The starting design is a 94-residue minibinder against O-acetyl-ADP-ribose deacetylase from Bacillota.

Target: MGEQGHEEPTGQAKITKAYNLPCRYVLHTVGPIVQGKLTEKHCALLRSCYLSCLELASAYGLESVAFCCISTGVFCFPNDKAAQIAVQTVQEYLEETPDSSVKNVIFNVFKNEDLQIYERILRS

Starting binder: MEKVIEDLKNVAKKVKKEAGDDFTIEFLNFSVVGDNYIASFEVQAKGMPPTNRVILYDKKNKDMVAVVSGYYSEKTEKVSDELIAEVAKVFESL

In silico complex, binder last:
């Protein structure tokens, strides 16, 4: 399966201001769907989701952002690899962009397996 | 803490009732991290992949930002706006 014409905007993000709600923002992102084996393109697209969200959050002066586990579950990205990419992308972003308004990034996970994975990675 | 969780569960029920039978809306969790209130929900339109919403309220700056991940549609966008508005009412009352 190759790329053809009207592709989904996977790996991108956009920001909208919530209708009728001052100082409220919505960041939309679509993570890759993994069909078959995990590829480097899947990994790059997932990194792009996090990075795009962080860049947009900073452009709008947001100090804190929380993420769920993008592309796991029914999108089939393996949980441990997805967590590695998420943490690495955020850590590199924060280290490399000290002028960003984003100072706090929270990974909001609720499944015990994901929590154990994230805690292990963040401890290392 | 129990009152906030009960209120957020009731938000999910209210938004589901207004969105209709073609949607499921599930409250997932509530957390407090520093000056931030954080709630997560799963929203799924019938026949579509689920979408997650992680809603953060920064009490210090009085900012709210939601991250919507997964595949979404125009139908779910309207439901998302209602969900965020109702969550904002809960968080701003704390």
């Amino acid at each position: 399966m190759g790329e053809q014409g009207h592709e989904e905007p996977t790996g991108q993000a956009k920001i909208t201001k919530a209708y009728n709600l001052p100082c409220r923002y919505v960041l939309h992102t679509v993570g890759p769907i993994v069909q078959g084996k995990l590829t480097e393109k899947h990994c790059a697209l997932l990194r792009s989701c996090y990075l795009s969200c962080l860049e947009l959050a900073s452009a709008y002066g947001l100090e804190s952002v929380a993420f769920c586990c993008i592309s796991t579950g029914v999108f089939c990205f393996p949980n441990d690899k997805a967590a590695q990419i998420a943490v690495q992308t955020v850590q590199e972003y924060l280290e490399e962009t000290p002028d960003s308004s984003v100072k706090n990034v929270i990974f909001n996970v609720f499944k015990n397996e994901d929590l154990q994975i994230y805690e292990r990675i963040l401890r290392s | 803490m129990e009152k906030v969780i009960e209120d957020l569960k009731n938000v999910a029920k209210k938004v589901k009732k207004e969105a209709g039978d073609d949607f499921t809306i599930e409250f997932l969790n509530f957390s407090v991290v520093g000056d931030n209130y954080i709630a997560s929900f799963e929203v799924q339109a019938k026949g579509m992949p689920p979408t997650n919403r992680v809603i953060l309220y920064d009490k210090k700056n009085k900012d709210m930002v939601a991250v919507v991940s997964g595949y979404y549609s125009e139908k779910t966008e309207k439901v998302s706006d209602e969900l965020i508005a109702e969550v904002a009412k809960v968080f701003e009352s704390l």

Binder strand 4 pairs backbone to backbone with the target, using M64, A66, V68 and G70 along target C23 to T29. Binder V54 and L56 rest on target S64 to C68, binder N29 and S40 hydrogen-bond to target N108, and binder E92 forms a salt bridge with target R24. All structures and binding outcomes here are computed, not measured.

Substitutions are always in the binder, and residues belong to the binder unless marked as the target's.

## Trial 1

Q: What do D58→H, V68→H and Y72→L do?

A: They give a poorer predicted binder. H58 removes a like-charge pairing with target E63, H68 keeps its backbone bonds, and both H68 and L72 touch target H28. However, V65 loses target L27 and V67 loses target F67, which may outweigh the electrostatic relief.

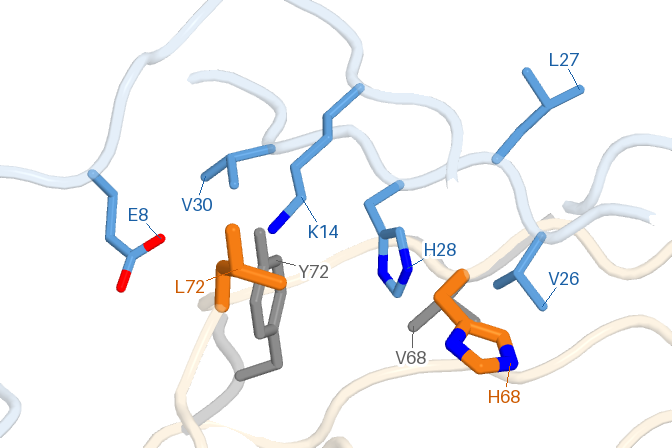
Y72→L and V68→H near target V26, L27 and H28, with old side chains gray, new ones orange and target residues blue. Dashes in these pictures mark polar contacts in a single prediction; some don't hold up in repeat predictions, and the text doesn't count them.

## Trial 2

Q: How does the design take A39→R with V54→A?

A: It becomes a far poorer predicted binder, with no reliable placement. V54 covered target A66, C68 and N108, which alanine may be too short to do. A39 only grazed target N108, but arginine adds bulk and charge.

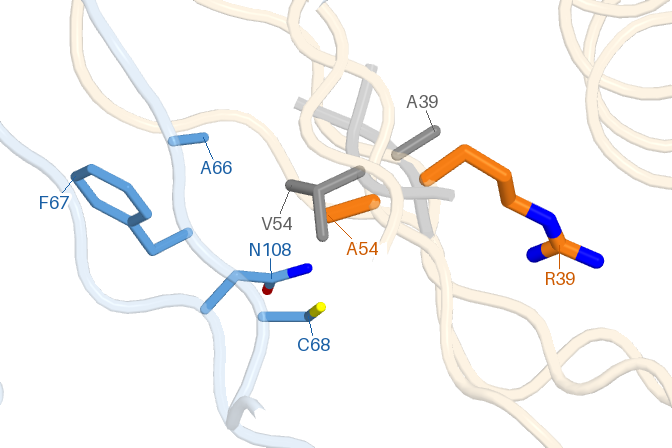
V54→A and A39→R beside target A66, C68 and N108.

## Trial 3

Q: What follows from V33→A, L56→A and V65→A?

A: These are expected to hurt badly, and no dependable complex emerges. V33 lay against target I106, L56 against target S64 to A66, and V65 against target Y25, L27 and L62. Trimming them together probably removes too much hydrophobic packing.

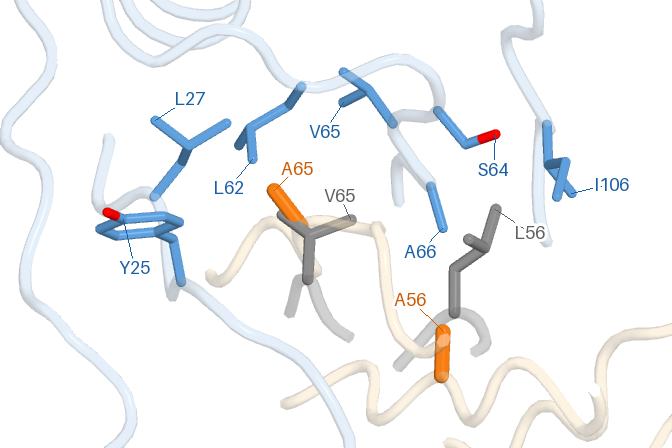
V65→A and L56→A near target Y25, L27, L62 and A66.

## Trial 4

Q: What about L28→R, I38→V and S40→G?

A: This is a better predicted binder and becomes the working design. R28 still meets target F110, V38 keeps target N108 but leaves target I106, and G40 gives up serine's hydrogen bond. Meanwhile N29 gains a bond to the target V109 backbone, N52 reaches target F110, and V54 reaches target F67. The smaller side chains may let the sheet settle closer.

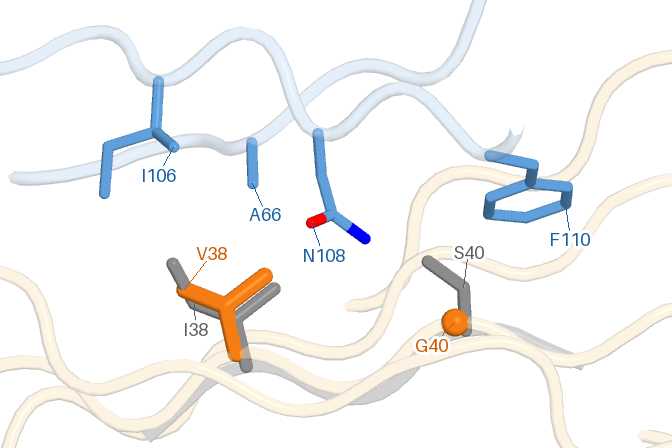
I38→V and S40→G facing target I106, N108 and F110.

## Trial 5

Q: How do N29→L and P49→E fare?

A: The pair is expected to hurt greatly, leaving the binder's position uncertain. Leucine's side chain cannot make N29's hydrogen bonds to target N108 and V109. Glutamate puts a charge where P49 brushed the hydrophobic target V74 and F75.

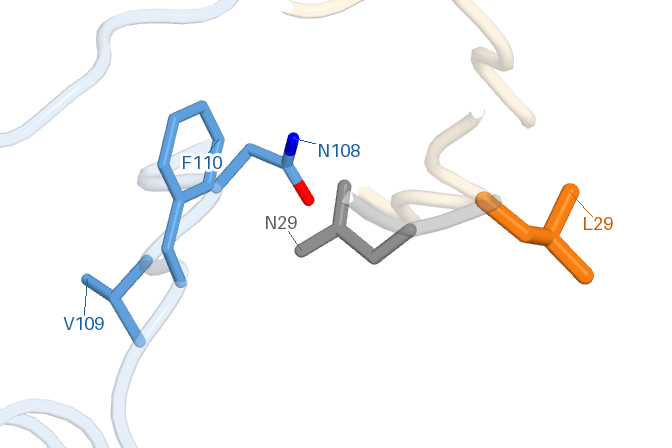
N29→L overlaid on the earlier pose, beside target N108, V109 and F110.

## Trial 6

Q: What comes of R28→V and V65→L?

A: Predicted binding is about level, so neither is kept. V28 touches target F110 as arginine did, suggesting the charge is dispensable. L65 retains target Y25, L27 and L62 and adds target V65, while N29 loses its packing on target F110.

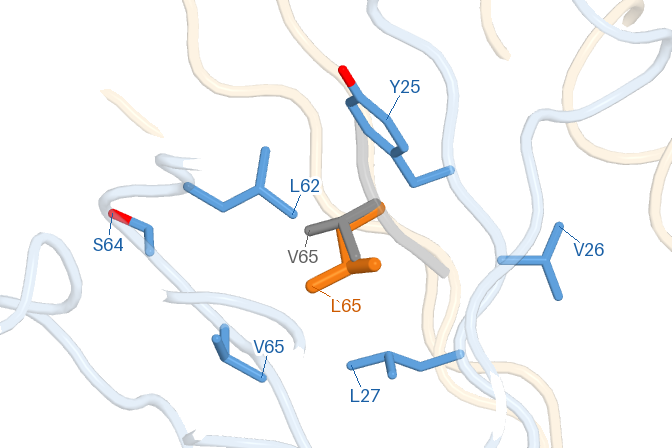
V65→L among target Y25, L27, L62 and V65.

## Trial 7

Q: What is the effect of V67→A with E74→D?

A: It is expected to hurt. V67 sat against target L27 and F67, whereas alanine hardly reaches target L27 and A66. D74 escapes a like-charge contact with target E3, so the lost hydrophobic packing seems the likelier cause.

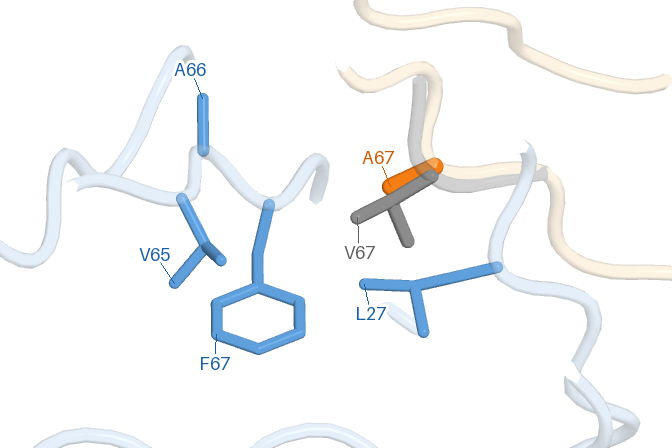
V67→A beside target L27, A66 and F67.

## Trial 8

Q: What happens with A39→Q, L56→Y and V65→T?

A: The result is a much poorer predicted binder that cannot be placed reliably. Tyrosine may crowd leucine's site on target S64 to A66, and threonine brings a hydroxyl to the greasy patch around target L27. Glutamine also enlarges position 39.

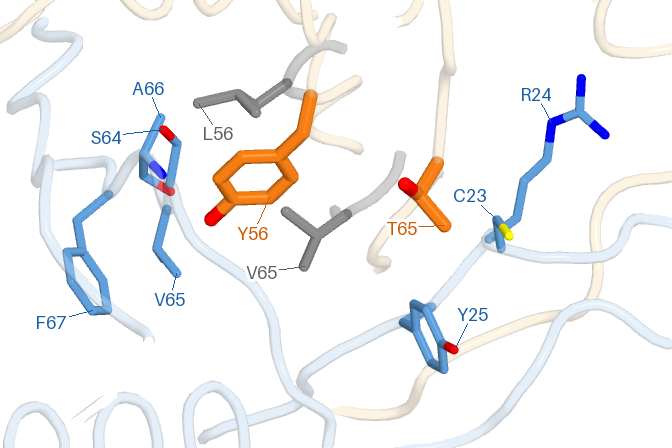
L56→Y and V65→T overlaid on the earlier pose, near target Y25, S64 and A66.

## Trial 9

Q: Where do A39→E and A88→L lead?

A: To a far poorer predicted binder, with no trustworthy pose. A88 lay against target R24, where leucine may not fit. Arginine, glutamine and glutamate at 39 have all accompanied this outcome, which suggests a size limit, although none was tried alone.

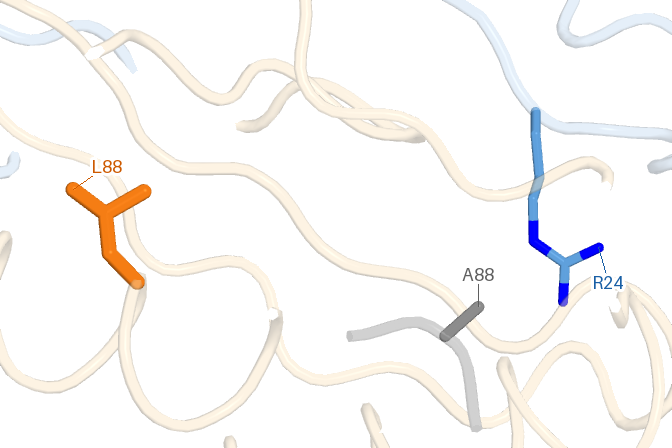
A88→L overlaid on the earlier pose, beside target R24.

## Trial 10

Q: How do N29→V, A85→L and E92→Y perform?

A: They are expected to hurt severely. V29 touches target F110 but loses the bonds to target N108 and V109. L85 and Y92 meet target P22, and D63 takes over E92's salt bridge to target R24. M64 loses its backbone bond to target C23, suggesting frayed strand pairing.

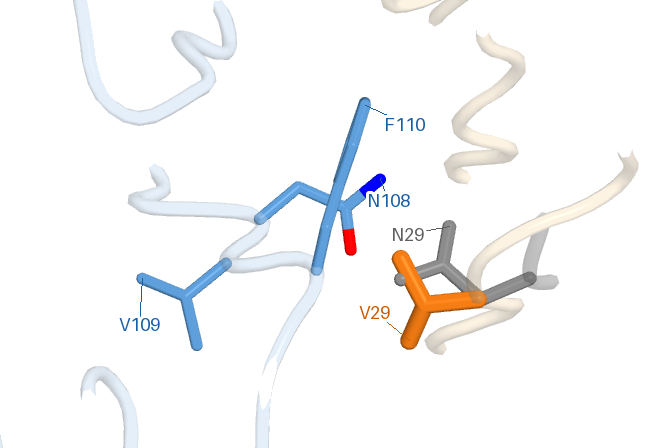
N29→V beside target N108, V109 and F110.

## Trial 11

Q: What do R53→H and Y72→M bring?

A: They are expected to help, and this becomes the working design. H53 only skims target F110, as arginine did, and M72 replaces tyrosine against target H28. E42 gains packing on target F110 as N29 loses it, and E74's like-charge contact with target E3 disappears. These shifts do not clearly explain the gain.

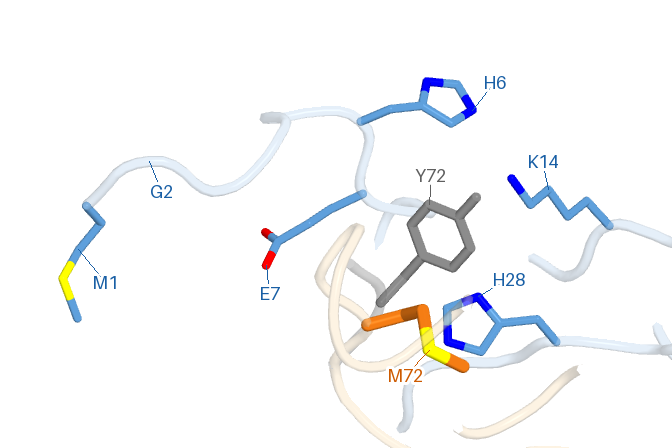
Y72→M near target H6, E7 and H28.

## Trial 12

Q: What results from N52→D and D81→M?

A: They are expected to make little difference and are dropped. D52 keeps asparagine's contacts with target C68 and F110. M81 spreads over target A18, Y19 and V26, where aspartate merely grazed target L21, yet the pair brings no net benefit.

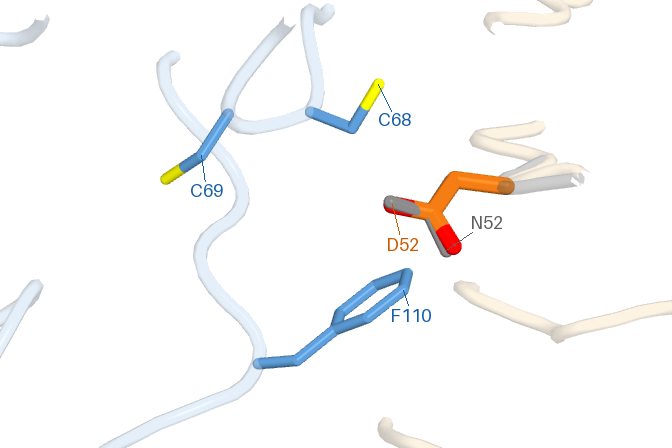
N52→D beside target C68, C69 and F110.

## Trial 13

Q: How does V67→M with G70→L turn out?

A: It makes a far poorer predicted binder. M67 keeps target L27 and F67 and adds target C53 and A66. L70 reaches target F75 but loses glycine's backbone bond to target H28, and M72 also leaves that histidine. The loop may need glycine's flexibility.

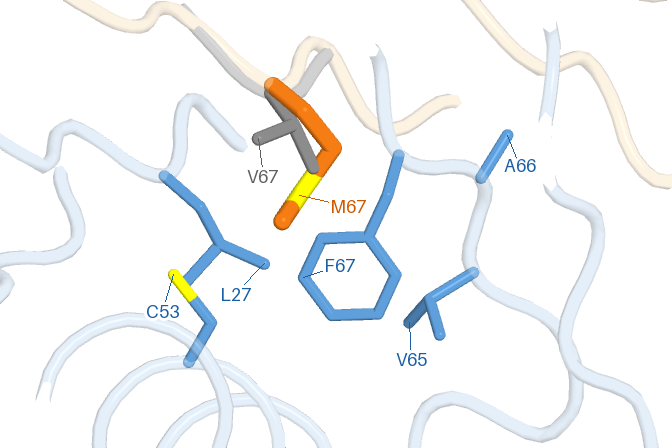
V67→M among target L27, C53, A66 and F67.

## Trial 14

Q: What changes with V38→L and E42→W?

A: The design becomes a poorer predicted binder. L38 extends beyond target N108 to target A66 and I106, and W42 stays on target F110, but V54 loses that ring. Extra bulk may hold the sheet away from the target.

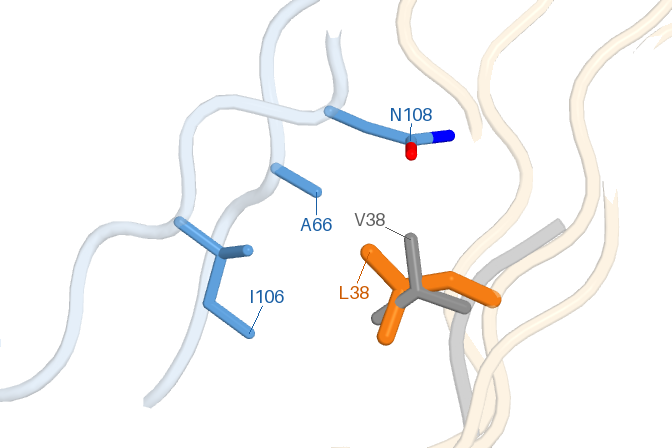
V38→L facing target A66, I106 and N108.

## Trial 15

Q: What is the outcome of P49→F, K60→N and G70→L?

A: Together they are expected to hurt considerably. F49 adds target I33 to proline's contacts with target V74 and F75, and N60 loses lysine's faint touch on target E63. L70 again forfeits the bond to target H28, making it a suspect shared with trial 13.

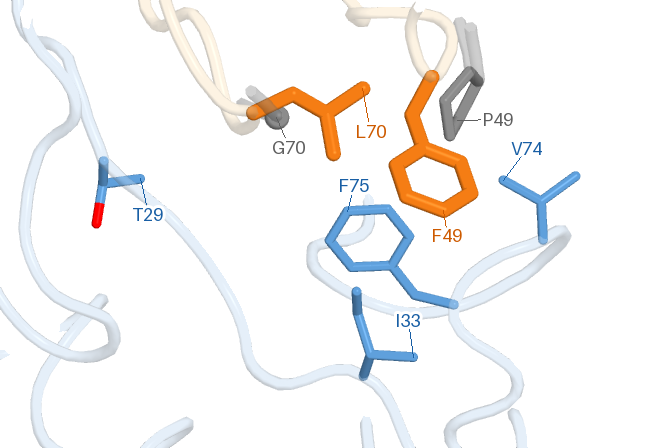
G70→L and P49→F near target T29, I33, V74 and F75.

## Trial 16

Q: How do V65→L and A66→W work together?

A: They yield a poorer predicted binder. L65 adds target Y25 and V65, while W66 keeps its backbone bonds and covers target L21, C23 and V26. N61 loses its hydrogen bond to target E63. Since leucine was tolerated in trial 6, tryptophan's bulk is the likelier problem.

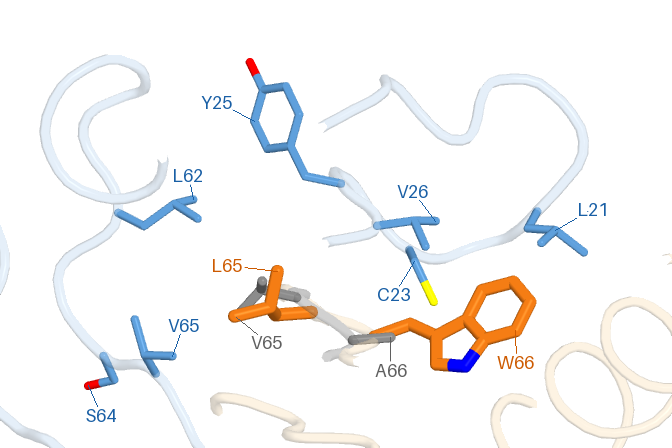
V65→L and A66→W near target L21, Y25, V26 and L62.

## Trial 17

Q: What do N29→H, A66→L and A85→R do?

A: They are expected to hurt a great deal. H29 touches target N108 and F110 but makes neither of asparagine's hydrogen bonds. L66 stays paired and adds target V26, and R85 presses on target L21. Every replacement of N29 has accompanied a steep decline, though always alongside other substitutions.

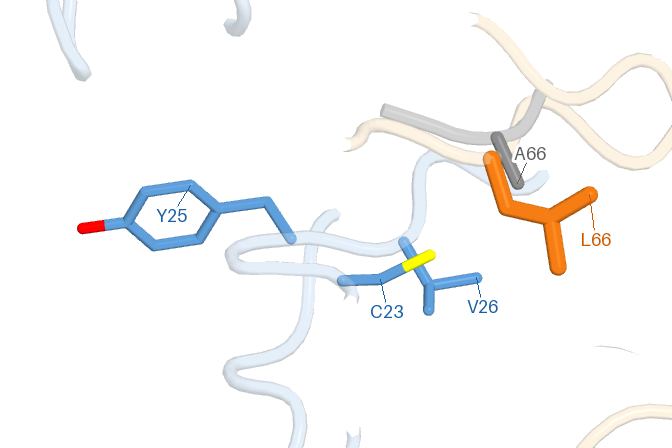
A66→L beside target C23, Y25 and V26.

## The final design

The best design comes from trial 11 and carries L28→R, I38→V, S40→G, R53→H and Y72→M. It is a far better predicted binder than the start, with a confidently modeled interface.

Final binder: MEKVIEDLKNVAKKVKKEAGDDFTIEFRNFSVVGDNYVAGFEVQAKGMPPTNHVILYDKKNKDMVAVVSGYMSEKTEKVSDELIAEVAKVFESL

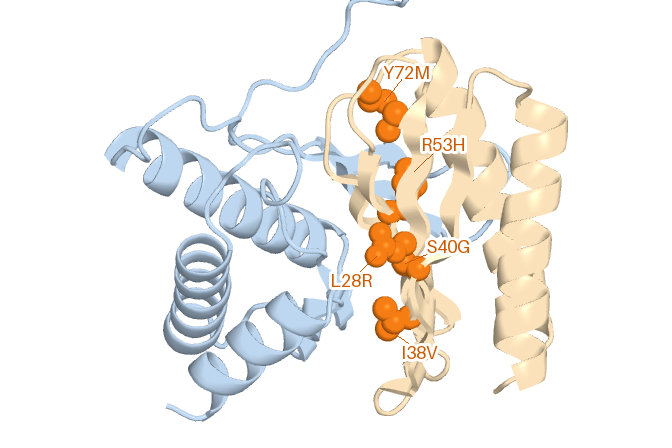
The final complex, with the target pale blue, the binder pale orange and side chains that differ from the start as orange spheres.

## What this target wants

The predictions favor a strand paired along target C23 to T29, with alanine at 66 and glycine at 70. They favor medium aliphatic side chains at 54, 56, 65 and 67, covering target L27, L62, A66 and F67. They also favor asparagine at 29, bonded to target N108 and V109, with compact residues at 38, 39 and 40. At the edge, the best design keeps E92 against target R24 and M72 against target H28.

Because substitutions came in groups, individual preferences are inferences. The predictions argue against trimming the hydrophobic core to alanine, trading hydrogen bonds for packing, and adding bulk at 39, 66 or 70, even where it creates new contacts.